Side chains and strand pairing in a minibinder for 2-nitropropane dioxygenase

This site on bacterial 2-nitropropane dioxygenase (NPD) mixes polar strand backbone with nonpolar side chains and scattered charges. A binder has to cover the greasy surface while making up for the hydrogen bonds that polar groups lose when water is displaced.

Target sequence: MKSFYIGSLHIKLPIVQGGMGVGISLSGLASAVANEGGIGVISCAGIGLLYHQKPADFLKDCIWGLKEELRKARAKSNGLIGINIMAALTNFSDMVRTAIQENVDFLFVGAGLPLDLPSYLTPDSKTKLVPIVSSSRAAKIICEKWKTNYNYLPDAIVVEGPKAGGHLGFKKDQIEDENFALEHILPEVVQIMVQYKDHYWTLRSS

Starting 75-residue binder: SLLYGYRRFRELGVPVNIVAVSAPDGIRLMPQLNPDREAPERLSADDIAAEIREVASHFDDRDQERLLRHLGVDV

Backbone model:
């Protein structure tokens, strides 16, 4: 299999875990994926509830949980580990700061437009920044704002299809519509990324 | 192939997204597995690792070209 890089990071197996389920995307699953050569991902969703202490402090519990799950994953794997954080959370900035301080390999950010995400990086940071988008408009806005405000571009972009509502009575054409939406959105996102191909989001840190 | 992996995970009911990467030599794609927390398949960490291993056994040097073409992305 041909070598695959994201910036300076070598990806042995080009498969990424998603980080969506509360109590699902934790150190166990992340380390198992990383050990196969893919990108394992720890989700911050609900992590403070899994690690609550007395007295309860939501932010402190979330930070502790993130650090503890990362420690557990690194104890089980030398592979690539990312963190998934939702942009709409009130504790977003503190969780991002923690993930970058811990030097996670990837930071995946969804459920919003993280227009200021590059501002958390320091010159010594090695974390790759990966926004999650459901439209080409979102990708365009993110690339424009990051480039304008921080002279930075996403290290990668996750493109997700539209999420269907409830399952009952799903028709075959509704399922195919979701697939067509992803297959429609992705080429548009790629064209946006190609417009920036002369920028440095490759191995400039060398 | 990465196309085989993309189809395999969708058949398992695991939501699959695509990660796009700009490299000096073009665009590269990776499938992303998203466990569906609203109606999850009951897949353990070991089950997911086994499926990743199975997909990896079908990789070859043309996987990127096949996946890009299937998704309608010019290369």
């Amino acid at each position: 299999m041909k070598s695959f890089y994201i910036g300076s990071l070598h990806i042995k197996l080009p498969i990424v875990q998603g980080g969506m389920g509360v109590g699902i995307s934790l150190s166990g699953l992340a380390s198992a994926v990383a050990n196969e050569g893919g990108i394992g991902v720890i989700s911050c969703a609900g992590i403070g509830l899994l690690y609550h202490q007395k007295p309860a402090d939501f932010l402190k519990d979330c930070i502790w949980g993130l650090k503890e799950e990362l420690r557990k994953a690194r104890a089980k794997s030398n592979g690539l580990i990312g963190i998934n954080i939702m942009a709409a959370l009130t504790n977003f900035s503190d969780m991002v700061r923690t993930a970058i301080q811990e030097n996670v390999d990837f930071l995946f950010v969804g459920a919003g437009l993280p227009l200021d995400l590059p501002s958390y990086l320091t010159p010594d940071s090695k974390t790759k920044l990966v926004p999650i988008v459901s439209s080409s408009r979102a990708a365009k806005i993110i690339c424009e704002k990051w480039k304008t405000n921080y002279n930075y571009l996403p290290d990668a972009i996750v493109v997700e299809g539209p999420k269907a509502g409830g399952h009952l009575g799903f028709k075959k054409d509704q399922i195919e519509d979701e697939n067509f939406a992803l297959e429609h959105i992705l080429p548009e996102v790629v064209q946006i990324m190609v417009q920036y191909k002369d920028h440095y989001w490759t191995l400039r840190s060398s | 192939s990465l196309l085989y992996g993309y189809r395999r995970f969708r058949e398992l009911g695991v939501p699959v997204n695509i990660v796009a990467v700009s490299a000096p030599d073009g665009i590269r794609l990776m499938p992303q597995l998203n466990p569906d927390r609203e109606a999850p398949e009951r897949l353990s960490a070991d089950d997911i690792a086994a499926e990743i291993r199975e997909v990896a056994s079908h990789f070859d040097d043309r996987d990127q070209e096949r996946l890009l073409r299937h998704l309608g992305v010019d290369v």

All structures and binding effects here are computed rather than measured, and they may be mistaken. Each step makes substitutions in the binder and compares the result with the baseline, the best design so far.

1. What does P24S+Q32D do, when loop residue Pro24 has no steady partner and Gln32, in the second strand, lies against target Val16, Gly18 and Val158? The pair is predicted to be harmful and is dropped. No reliable binding arrangement emerges. Burying a charge at position 32 may be costly, but either substitution could be responsible.

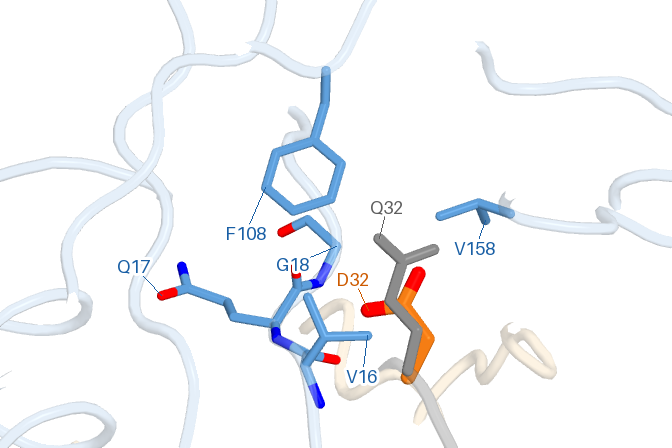
Q32D is shown with the old side chain gray, the new one orange and target residues, including Val16, Gly18 and Val158, blue. These views use one predicted model apiece and draw its polar contacts as dashes; the discussion ignores those that don't recur across predictions.

2. How does S22M fare in the first strand, where serine only grazes target Met193 and Trp201? The modelled interaction gets stronger, and Met22 is kept. The binder shifts, and methionine meets target Met193, Lys197 and Tyr200, probably covering nonpolar surface beyond serine's reach.

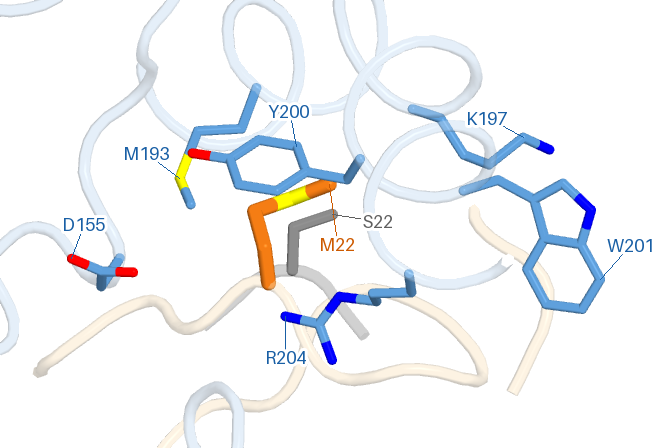
S22M appears beside target Met193, Lys197, Tyr200 and Trp201.

3. What follows from M22I+D25E, which replaces that methionine along with a loop aspartate that has no steady target contact? The variant scores far above the baseline and replaces it. In a shifted pose, Ile22 pairs its backbone with target Ile157 and nestles against Val159, Leu186, Val189 and Trp201. Glu25 touches target Tyr5 and Ile6 and hydrogen-bonds to the Gly7 backbone. Isoleucine's preference for strands may help, though the two effects cannot be separated.

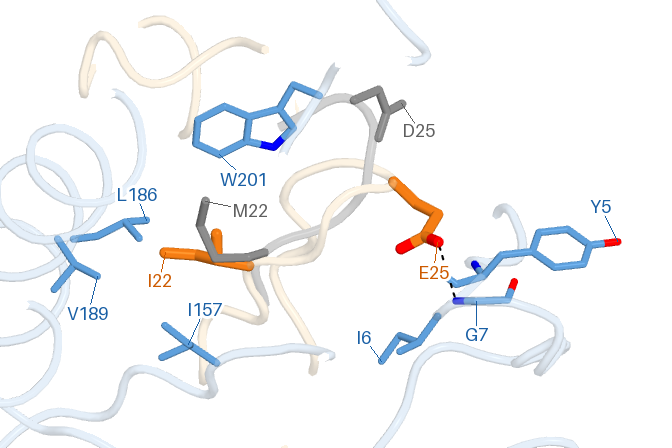
M22I+D25E is shown near target Tyr5, Ile6, Ile157 and Leu186, with the old binder laid onto the new pose.

4. What happens with G26L, at a second-strand glycine that brushes target Phe4 and Trp201? It is predicted to impair binding severely, so glycine stays. The complex can no longer be modelled with confidence. Leucine may lack room, or disfavor a backbone shape that glycine allows.

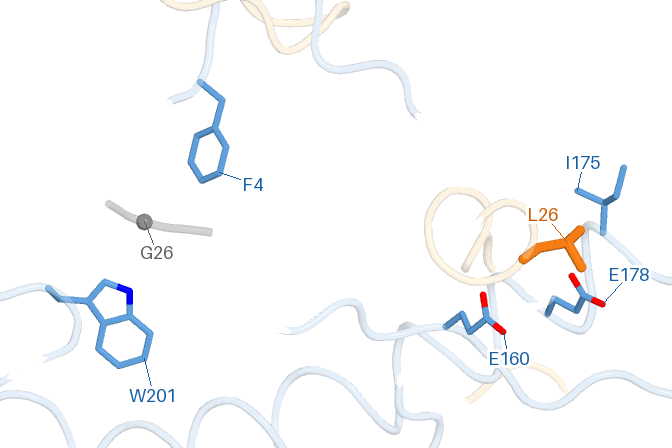
The G26L variant is laid onto the earlier pose near target Phe4 and Trp201.

5. How does N17D affect the first strand, where asparagine hydrogen-bonds to target Glu178? It is predicted to be helpful and is carried forward. Asp17 has no steady partner, but the pose shifts, bringing binder Val21 against target Phe4 and binder Arg53 against target Glu36. The benefit may therefore be indirect.

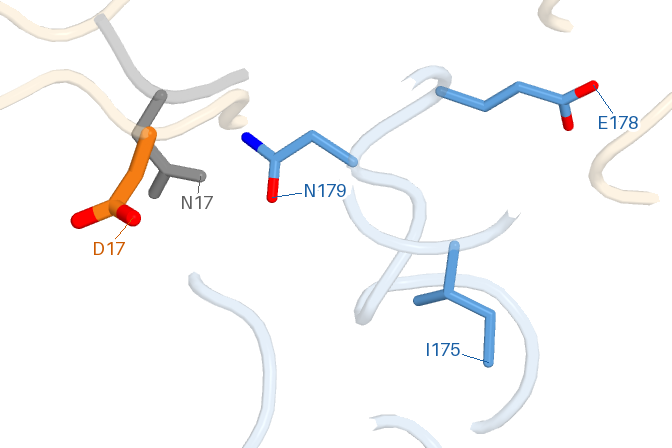
N17D is drawn with target Ile175, Glu178 and Asn179.

6. Does L67V matter, at a fourth-helix leucine with no steady target contact? The modelled interaction gets weaker, and leucine remains. Val67 also lacks a partner, while contacts elsewhere are both gained and lost. The shorter, branched side chain may support the helix less well.

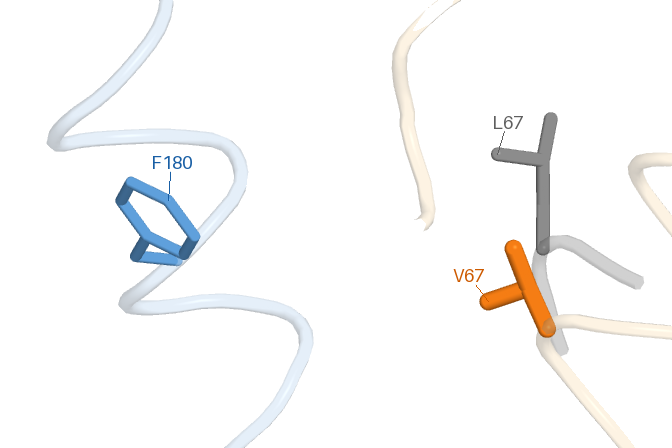
L67V is shown near target Phe180.

7. What comes of N34V+V73Q, in loops where Asn34 touches target Met20 and Val73 rests on target Leu186 and Val190? The pair scores far below the baseline and is discarded. Val34 makes no steady contact, and Gln73 retains only target Val190. Lost packing at either position could contribute.

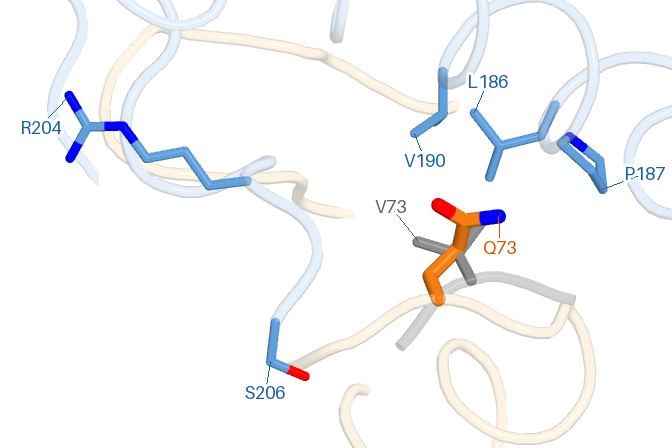
V73Q appears with target Leu186, Pro187 and Val190.

8. What is the effect of A56L, where the third helix meets target Leu13? It is predicted to be very harmful, so alanine stays. Leu56 reaches target Met1, Leu13 and Ile15, but binder Phe59 loses target Pro14. The extra bulk may disturb a close fit even as it touches more residues.

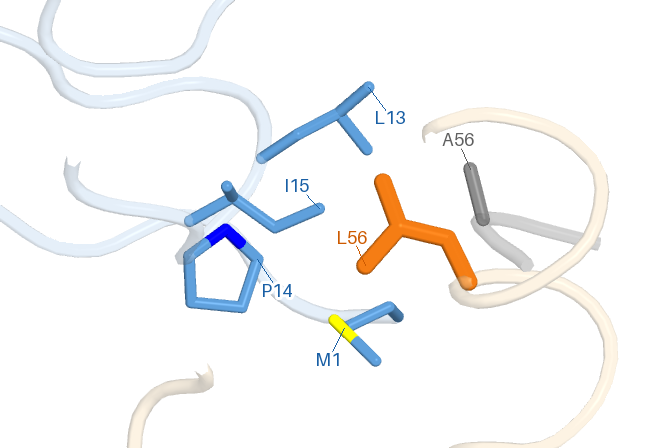
A56L is drawn with target Met1, Leu13, Pro14 and Ile15.

9. How does A20V fare, at a strand alanine that pairs with the backbone of target Val159 and touches Leu186? The modelled interaction gets much weaker, and the substitution is dropped. Valine keeps both contacts, so they do not explain the result. Its branching may unsettle the wider fit, as contacts with target Leu29 and Pro14 are lost elsewhere.

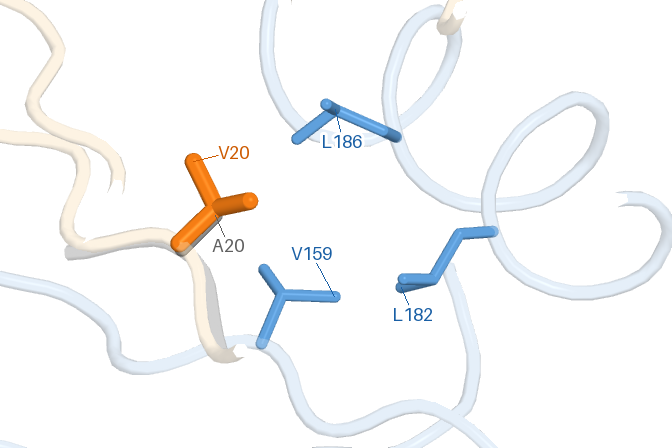
A20V is shown beside target Val159, Leu182 and Leu186.

10. What does P31L do in the second strand, where proline touches target Ile15 and pairs with the Val16 backbone? It is predicted to improve binding and joins the baseline. Leu31 forms backbone hydrogen bonds with both target Pro14 and Val16. The likely reason is that leucine supplies the backbone NH that proline lacks.

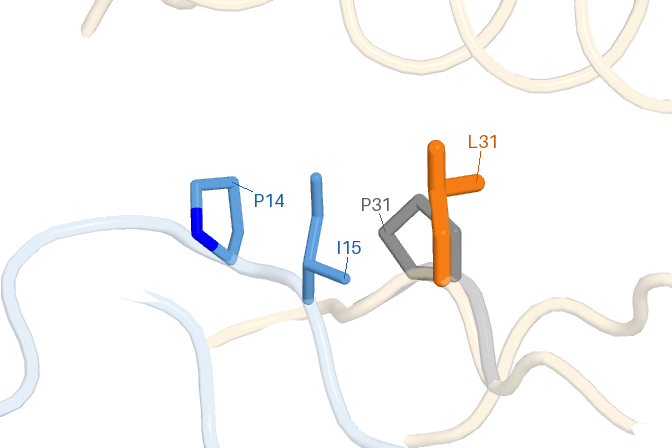
P31L appears beside target Pro14 and Ile15.

11. Does H70S matter, at a fourth-helix histidine without a steady partner? It is predicted to be harmless, scoring about the same, and the baseline stands. Ser70 only skims target Glu183, suggesting that this position contributes little here.

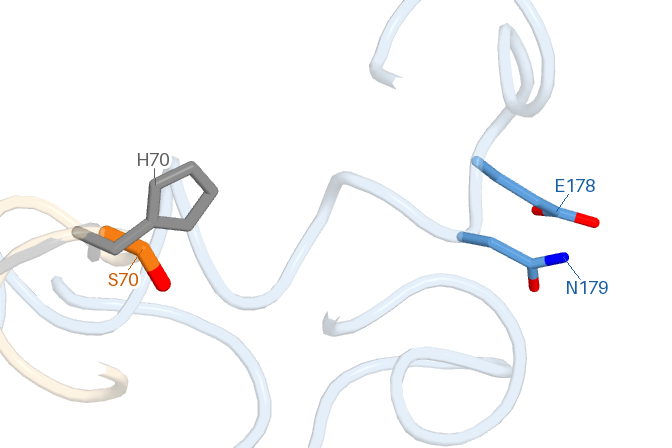
H70S is drawn near target Glu178 and Asn179.

12. What happens when A20P replaces the alanine facing target Val159 and Leu186? The modelled interaction hardly changes, and alanine is retained. Pro20 touches target Val159, Leu182 and Leu186 and keeps the backbone bond, presumably through its carbonyl. Since proline is tolerated, size alone seems unlikely to explain the valine result.

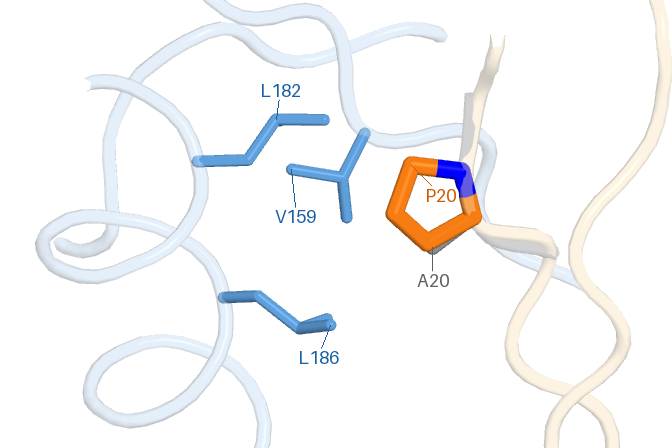
A20P is shown with target Val159, Leu182 and Leu186.

13. How does L31I compare, where leucine pairs with target Pro14 and Val16? It scores about level with the baseline and is not adopted. Isoleucine makes the same backbone bonds, which probably matter more here than side-chain shape.

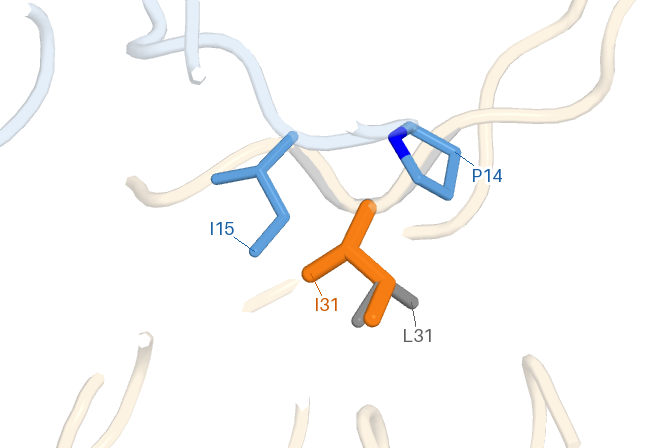
L31I is drawn beside target Pro14 and Ile15.

14. What about L31V+P40M, changing that same leucine and a second-helix proline resting on target Ile24? The pair is predicted to be helpful, and both are kept. Val31 preserves the backbone bonds, while Met40 only grazes target Ile24 and Leu29. Elsewhere, binder Pro24 gains a backbone bond with target Trp201. A subtle refitting may explain the gain, but neither substitution can be credited alone.

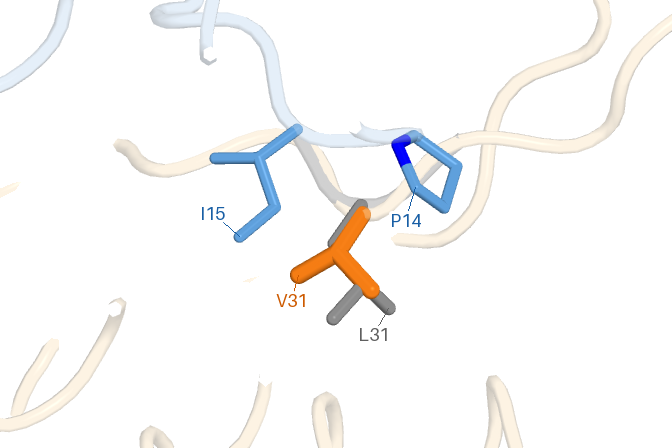
L31V appears with target Pro14 and Ile15.

15. What does G26M+L33Y do, when the Gly26 backbone bonds to target Thr202, and Leu33 touches target Ile15 while pairing with Val16 and Gly18? The modelled interaction gets weaker, and neither is kept. Met26 trades its bond for contact with target Lys2 and Phe4. Tyr33 keeps its strand pairing and adds packing against target Val16, Gln17 and Val33. Step 4 suggests that losing glycine is costly, though tyrosine may contribute.

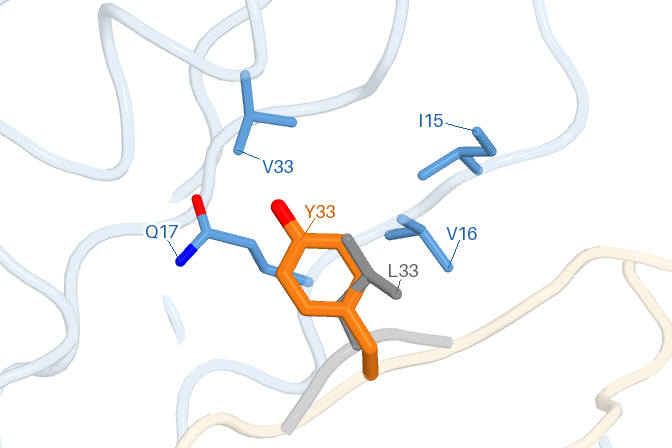
L33Y is shown among target Ile15, Val16, Gln17 and Val33.

16. How does L2F+A45S fare, at helical positions touching target Pro14 and Leu29, respectively? Predicted binding is about unchanged, so the baseline stays. Both contacts persist, and Ser45 adds a hydrogen bond to the backbone of target Leu29. That bond may only repay the cost of removing water from the hydroxyl.

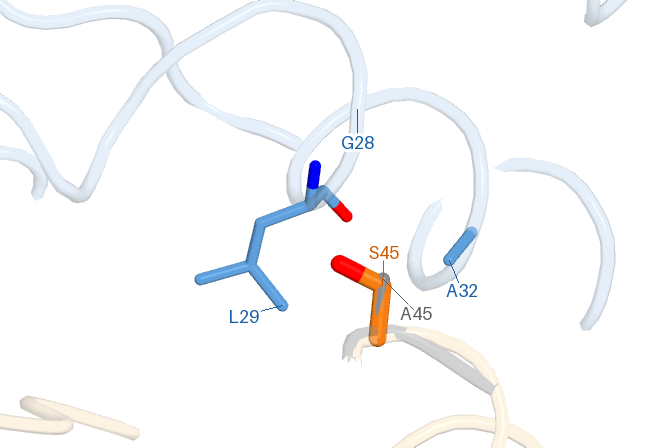
A45S is drawn with target Gly28, Leu29 and Ala32.

17. What follows from I22Q, where isoleucine pairs with target Ile157 amid Val159, Leu186, Val189, Met193 and Leu203? It is predicted to impair binding, and isoleucine remains. The binder shifts, with Gln22 pairing with target Asp155, bonding to the Met193 backbone and touching Tyr200. Binder Ala20 loses its bond to target Val159. A polar amide probably suits the nonpolar cluster poorly.

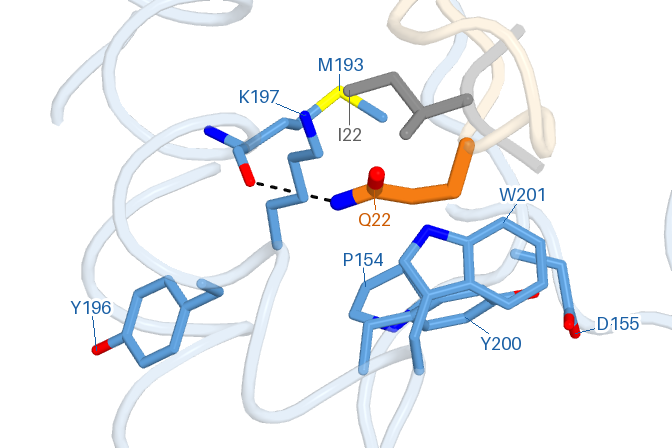
I22Q is shown near target Asp155, Met193 and Tyr200, with the old binder laid onto the new pose.

The best design overall comes from step 14. It carries N17D+S22I+D25E+P31V+P40M relative to the start and scores far above it in predicted binding.

Final sequence: SLLYGYRRFRELGVPVDIVAVIAPEGIRLMVQLNPDREAMERLSADDIAAEIREVASHFDDRDQERLLRHLGVDV

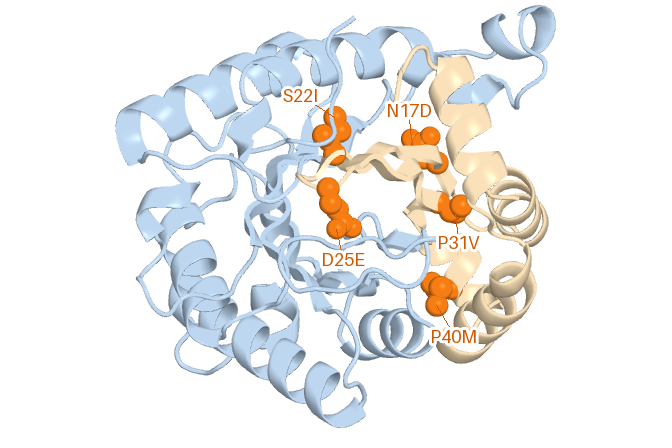
The final complex shows the target in pale blue and the binder in pale orange, with side chains that differ from the start as orange spheres.

The predictions favor a binder that pairs with two stretches of target backbone. Binder positions 20 and 22 bond to target Val159 and Ile157, while positions 31 and 33 run along target Pro14, Val16 and Gly18. Position 22 does best with a nonpolar side chain such as isoleucine, position 20 accepts alanine or proline, and position 31 suits valine, leucine or isoleucine, each offering a backbone NH.

Around these strands, the favored binder keeps Gly26 and Ala56 small, retains Leu67 in its helix, and has aspartate at position 17. Evidence from paired substitutions, which is less certain, supports keeping Glu25, Gln32, Leu33, Met40 and a nonpolar Val73. The predictions argue against valine at 20, a polar side chain at 22, proline at 31, and added bulk at 26 or 56.